Client: The target is a bacterial antibiotic biosynthesis monooxygenase: MIKVGLAVRLEVKPGKEDEIEKLLTSGLTLVNEEAGTVDWFAIRIGPTTFGIFDTFPNDAARQAHLSGRLAGALMAKAGELLSSPPKIEMVDIIAAKMH

The starting binder is a nanobody: DVQLVESGGGLVQPGGSLRLSCAASGFTLSSNTMGWFRQAPGKEREFIGAIYAGASLTYYADSEQGRFTISRDNSKNTLYLQMNSLRPEDTAVYYCAKSKGPWYGIDKPEIYDYWGQGTLVTVSS

The two are predicted to dock like this:
Amino acid sequence: MIKVGLAVRLEVKPGKEDEIEKLLTSGLTLVNEEAGTVDWFAIRIGPTTFGIFDTFPNDAARQAHLSGRLAGALMAKAGELLSSPPKIEMVDIIAAKMH
Amino acid sequence: DVQLVESGGGLVQPGGSLRLSCAASGFTLSSNTMGWFRQAPGKEREFIGAIYAGASLTYYADSEQGRFTISRDNSKNTLYLQMNSLRPEDTAVYYCAKSKGPWYGIDKPEIYDYWGQGTLVTVSS
């Protein structure tokens, strides 16, 4: 079912950690409206390092997510909240253990 | 035979607007992260913004947010930079650039392997 994904890393400006966490948390409402986004995880990797990992059945669904409201909201705030551009990797799913 | 040709530069009054074009040949523009940079006389090349491969997702340098917009027209294989509210400090040679990959460091010149020859923008009264 899932074949492709995105691995995103967000380096956050010191002092903006709560704002990015709030943005990602509120983004769940937007991503839940995306039929083509199968899994979506917002994660915290370190004190100022956050990430997103998500999965899609195909590239069309992945592109729909990248053009979606959550992606737009994140990029609109990126210059204010991030110390560097988001690192975005388009990945193929090689193996998955699903419930 | 990858080529990038910028156009649309010229003399403009402060507060004016200008749209730059970057015509691409030898590759599919939408499959590559594309960046806009500028270089004023005596200064280092400065990152303006980029559009990520395969998406309409854009990232802009802090100083240029809100004034400049990057877009592309896939049917014309052309990248655009819309510049509004221009200031004398915006005077520079503007370059578009093609990356090999859509990952990290999109604000770094080192990840771009092809560059256009540039188009001059002069903002002066």

Numbering runs sequentially along each chain, not by an antibody scheme. How does the binder sit?

Consultant: Every structure and binding outcome here is computed, not measured. In CDR2, Y52 hydrogen-bonds to the target's P86 backbone and touches its I88, while G54's backbone bonds to target Q63. Binder A55, L57 and Y59 cover the target's L66, M75, A78, P85 and P86. In CDR3, Y104 meets target K87, and I106 and D107 meet target P85. Framework D62 forms a salt bridge with target K13.

Client: Binder Y59 touches target M75, A78, P85 and P86, and Y104 touches target K87. Can you tell me whether Y59S with Y104T damages the interface?

Consultant: Yes, predicted binding suffers, and no reliable pose emerges. Serine probably cannot cover the nonpolar patch as a ring does, though neither substitution is tested alone.

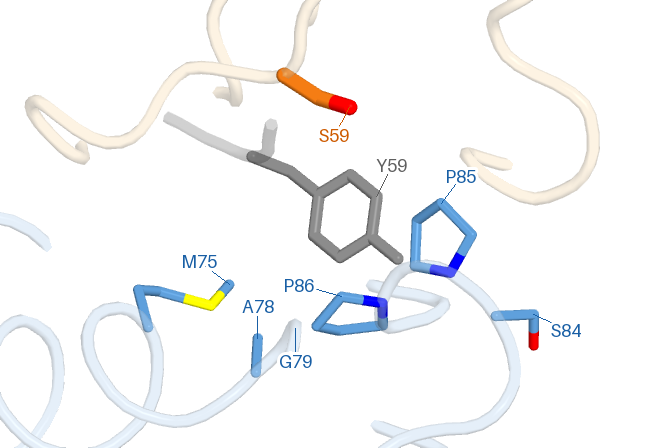
Y59S beside target M75, A78, P85 and P86, with the old side chain gray, the new orange and the target blue. Only one of the repeated predictions is pictured each time, with dashes for its possible hydrogen bonds; only those that persist from model to model count as bonds in the text.

Client: Would you expect Y52L, Y59K, Y104Q and D107F to destabilise the complex? The old residues cover target M75, A78 and P85 through I88.

Consultant: Yes, it is predicted to be less stable, with its arrangement uncertain. Leucine cannot make Y52's hydrogen bond, and lysine may put charge against nonpolar surface.

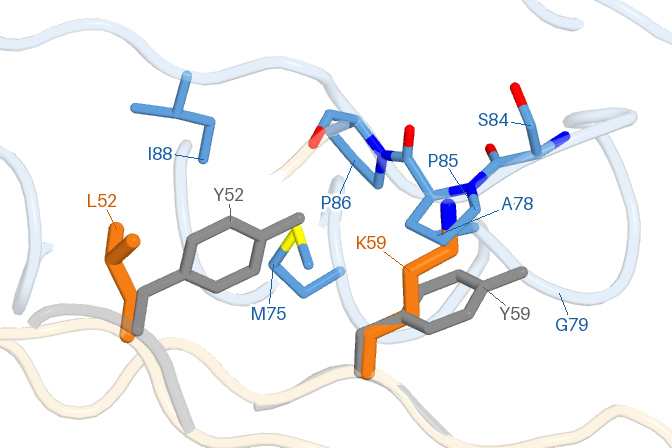
Y59K and Y52L laid onto the earlier pose, near target M75, P86 and I88.

Client: Binder A55 rests on target L66, and D107 on target P85. Quick sanity check on A55V with D107F: gain, loss, or wash?

Consultant: A predicted loss, without a dependable pose. Both substitutions add bulk, so crowding is possible.

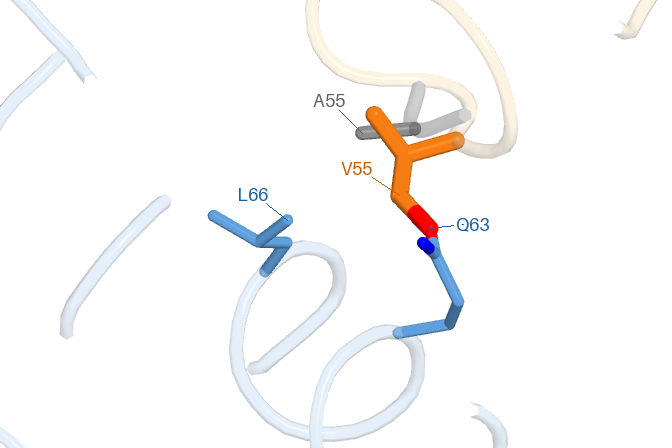
A55V near target Q63 and L66.

Client: Binder G54 bonds to target Q63, and L57 touches target M75. Does G54S with L57H damage the interface?

Consultant: Yes, binding is expected to suffer, so the start remains the working design. The pose is unresolved, but the loop may need glycine's flexibility, or histidine may be too polar beside methionine.

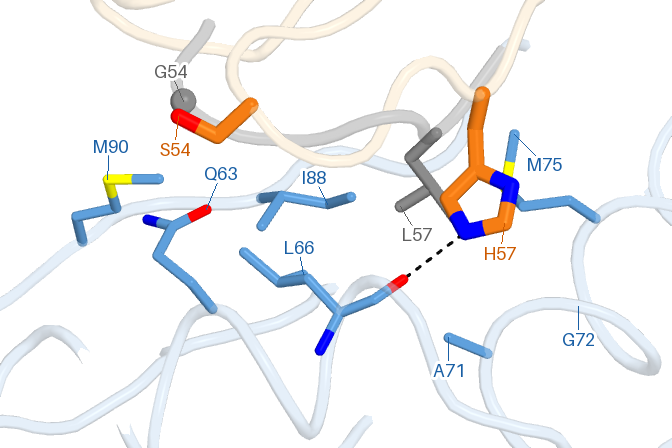
L57H and G54S near target Q63, L66 and M75.

Client: Would A55T with Y104T destabilise the complex? The old residues touch target L66 and K87, respectively.

Consultant: No, the modelled complex is stabilised, and this becomes the working design. Both threonines keep those partners, while binder L57 moves from target M75 to L66. The fit may be better, but the credit cannot be divided.

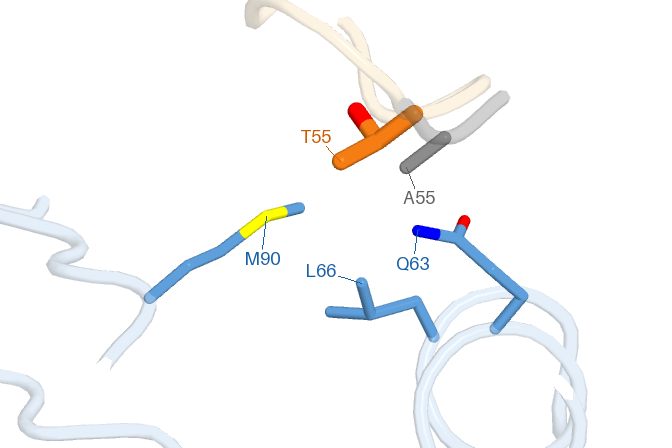
A55T near target Q63, L66 and M90.

Client: Binder Y52 bonds to target P86, T55 and L57 touch target L66, and T104 touches target K87. Y52F, T55I, L57F and T104F: gain, loss, or wash?

Consultant: A large predicted loss, with no trustworthy pose. Removing Y52's bonding hydroxyl while enlarging three side chains may spoil the fit.

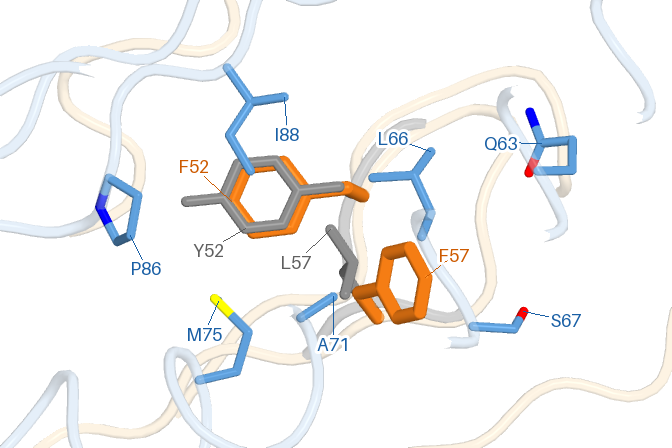
L57F and Y52F laid onto the earlier pose, near target L66, M75 and P86.

Client: Binder I106 and D107 both lean on target P85. Does I106V with D107V harm the interface?

Consultant: Yes, predicted binding suffers badly, and the binder cannot be placed reliably. Shortening isoleucine may loosen the contact, or aspartate may help shape the loop.

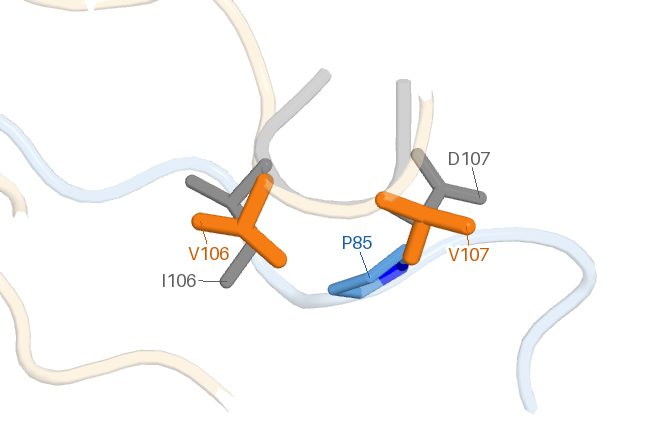
I106V and D107V beside target P85.

Client: Would you expect Y59F, P102T, T104Q and G105D to destabilise the complex? Y59 covers the patch around target P85, T104 touches target K87, and the others lack steady contacts.

Consultant: No, it is predicted to be more stable, and all four carry forward. F59 adds target G79 and S84, Q104 bonds to the target's I88 backbone, and D105 forms a salt bridge with target K87. Together these plausibly outweigh G54's lost bond to target Q63.

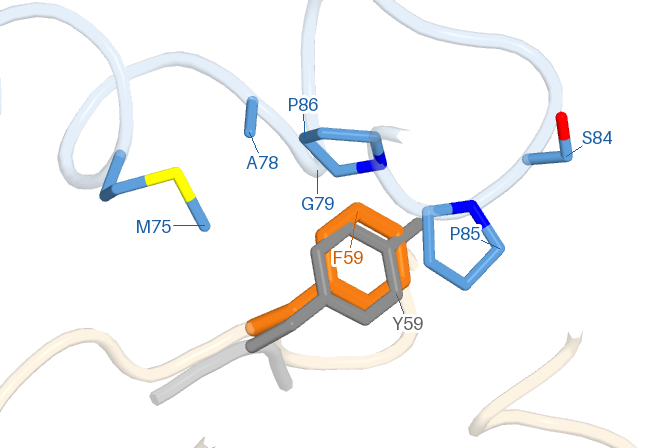
Y59F among target M75, A78, G79, S84, P85 and P86.

Client: Binder T55 touches target L66, and F59 covers that wider patch. Quick check on T55V with F59H: gain, loss, or wash?

Consultant: A large computed loss, leaving no clear pose. Histidine may be too polar for the patch, though losing threonine's hydroxyl could also matter.

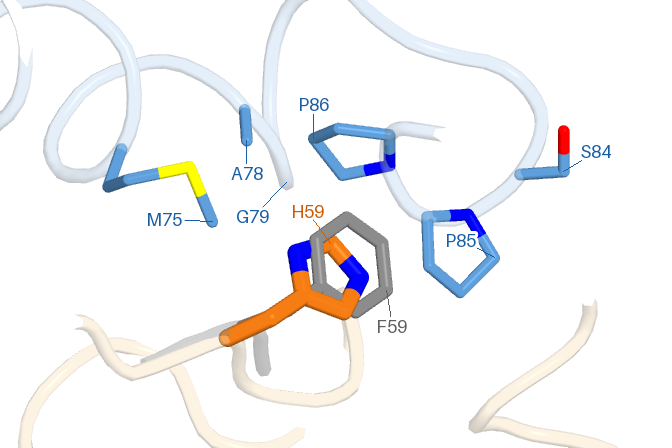
F59H near target M75, A78, P85 and P86.

Client: Neither T33 in CDR1 nor I111 in CDR3 steadily touches the target. Does T33S with I111G damage the interface?

Consultant: No, predicted binding benefits greatly, making this the working design. Neither new residue makes steady contact, but the pose shifts. Y52 now presses on target P86, G54 regains target Q63, and T55 reaches target M90. F59 leaves target A78 and G79, and D62 loses its salt bridge. Smaller side chains may let the loops settle differently.

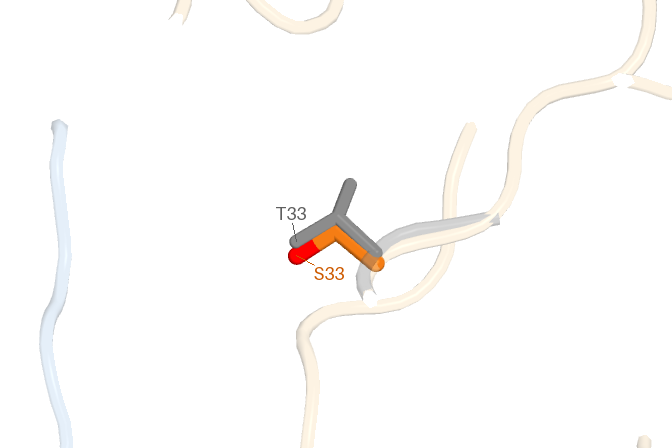
T33S, with the old binder laid onto the new pose and no target residue close enough to draw.

Client: Binder F59 now rests on target P85 and P86, and G111 has no steady partner. Would F59Y with G111N destabilise the complex?

Consultant: Yes, modelled stability falls. Y59 adds target A78 and N111 still has no partner, so the contacts do not explain it.

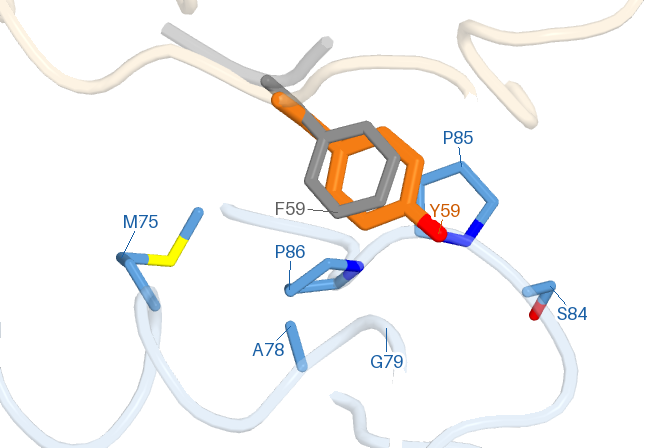
F59Y near target A78, P85 and P86.

Client: Binder Y52 and G54 bond to target P86 and Q63, and T102 touches target E89. W103 lies against target A7, R9, K87 and E89, its backbone bonding to E89. Y52F, G54A, T102N and W103Y: gain, loss, or wash?

Consultant: A heavy predicted loss, with no credible pose. Losing Y52's hydroxyl and tryptophan's broad ring may be responsible, but this step isolates neither.

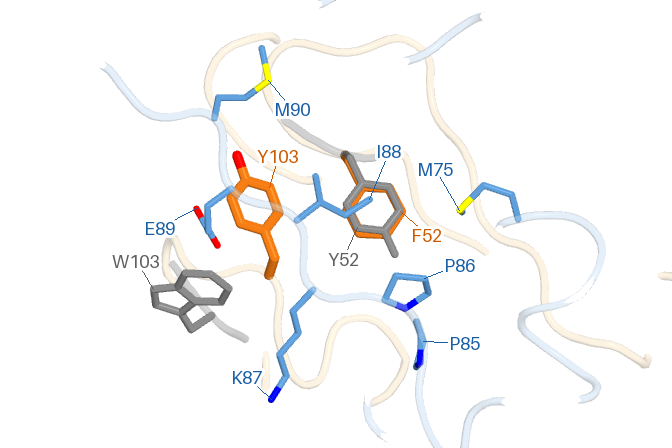
W103Y and Y52F laid onto the earlier pose, near target P86, K87, I88 and E89.

Client: Binder G54 bonds to target Q63, and D105 pairs with target K87. Can you tell me whether G54W with D105E damages the interface?

Consultant: Yes, predicted binding suffers greatly. W54 keeps the bond and adds target M90, and F59 gains target A78, but E105 only grazes K87. Glutamate keeps the charge yet may be too long for the salt bridge.

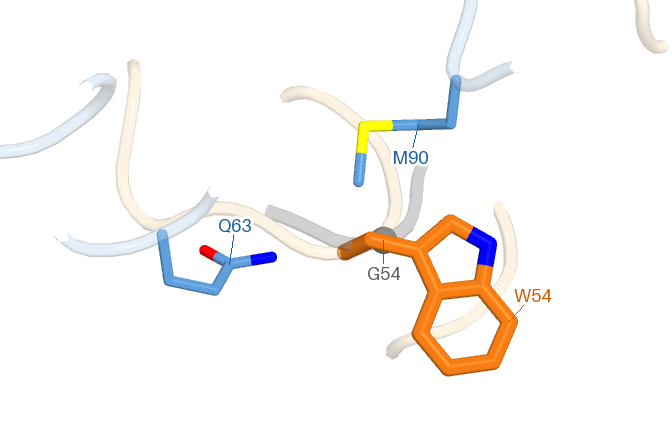
G54W beside target Q63 and M90.

Client: In the working design, L57 touches target M75 and D105 pairs with target K87. Would L57N with D105F destabilise the complex?

Consultant: Yes, severely in the prediction, and no pose is convincing. Both probably mismatch their partners, with a polar amide facing methionine and an uncharged ring facing lysine.

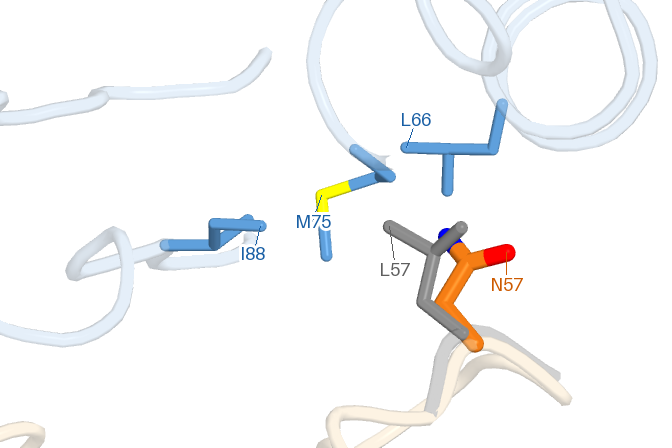
L57N laid onto the earlier pose, near target L66, M75 and I88.

Client: Binder F59 touches target P85 and P86, and D107 shares P85. F59Y with D107T: gain, loss, or wash?

Consultant: A predicted loss. Both new residues touch P85, but Y59 misses P86, and binder D105 loses its salt bridge, which may account for the decline.

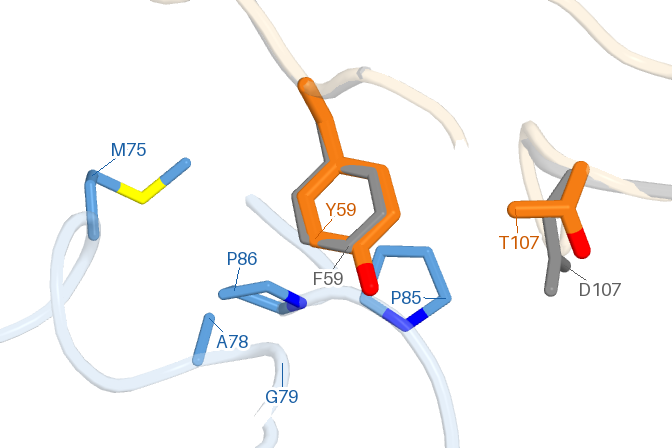
F59Y and D107T near target M75, P85 and P86.

Client: Binder W103 spans target A7, R9, K87 and E89, and D105 pairs with that K87. Does W103Q with D105N hurt the interface?

Consultant: Yes, computed binding drops sharply. Q103 touches target K87 and I88, bonding to the latter's backbone, while N105 has no steady partner. Binder F59 and D62 gain contact around target G79, but T55 and T102 lose target M90 and E89. Giving up both ring and charge is the likely cost.

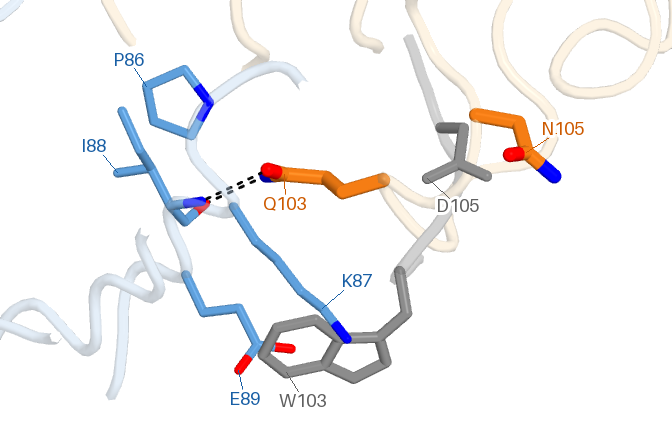
W103Q and D105N near target K87, I88 and E89, with the old binder laid onto the new pose.

Client: Binder A53 just brushes target M90, and T102 touches target E89. Would you expect A53I with T102R to destabilise the complex?

Consultant: Yes, predicted stability falls steeply. R102 gains a salt bridge with E89 and a bond to M90's backbone, and F59 gains target A78. I53 still hardly reaches M90, and binder T55 loses it. These contacts do not explain so large a drop.

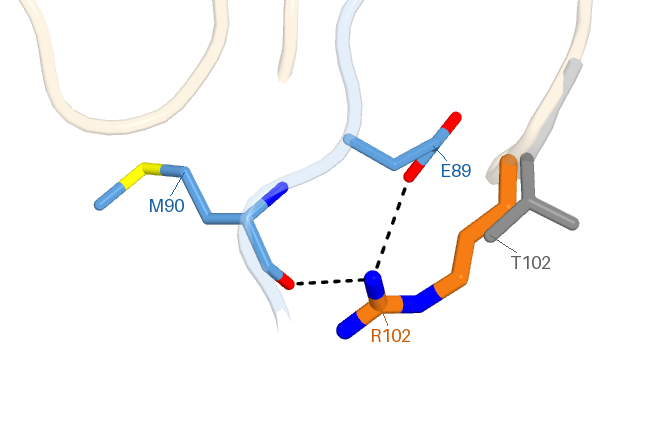
T102R beside target E89 and M90.

Client: Which design comes out best?

Consultant: The one from the T33S and I111G step: DVQLVESGGGLVQPGGSLRLSCAASGFTLSSNSMGWFRQAPGKEREFIGAIYAGTSLTFYADSEQGRFTISRDNSKNTLYLQMNSLRPEDTAVYYCAKSKGTWQDIDKPEGYDYWGQGTLVTVSS

It carries T33S, A55T, Y59F, P102T, Y104Q, G105D and I111G. Its predicted binding is far better than the start's, and its interface is confidently modelled.

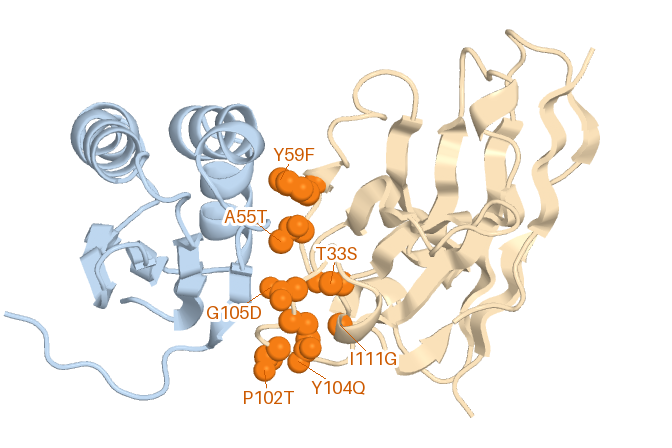
The final complex, with the target pale blue, the binder pale orange and side chains that differ from the start as orange spheres.

Client: What does this target want from a binder?

Consultant: In CDR3, the predictions favor a broad aromatic W103 against the target's strands, a short acidic D105 for target K87, and a small T102 by target E89, with I106 and D107 on target P85. In CDR2, they favor Y52's hydroxyl for the target's P86 backbone, glycine at 54, threonine at 55, and nonpolar L57 and F59 against target M75 and the prolines. Small residues at binder positions 33 and 111 appear to help indirectly.

They disfavor polar replacements at 57 and 59, shrinking 103, and lengthening or neutralising 105. Added contacts alone do not ensure better predicted binding. Because the substitutions come in groups, each single-position preference remains an inference.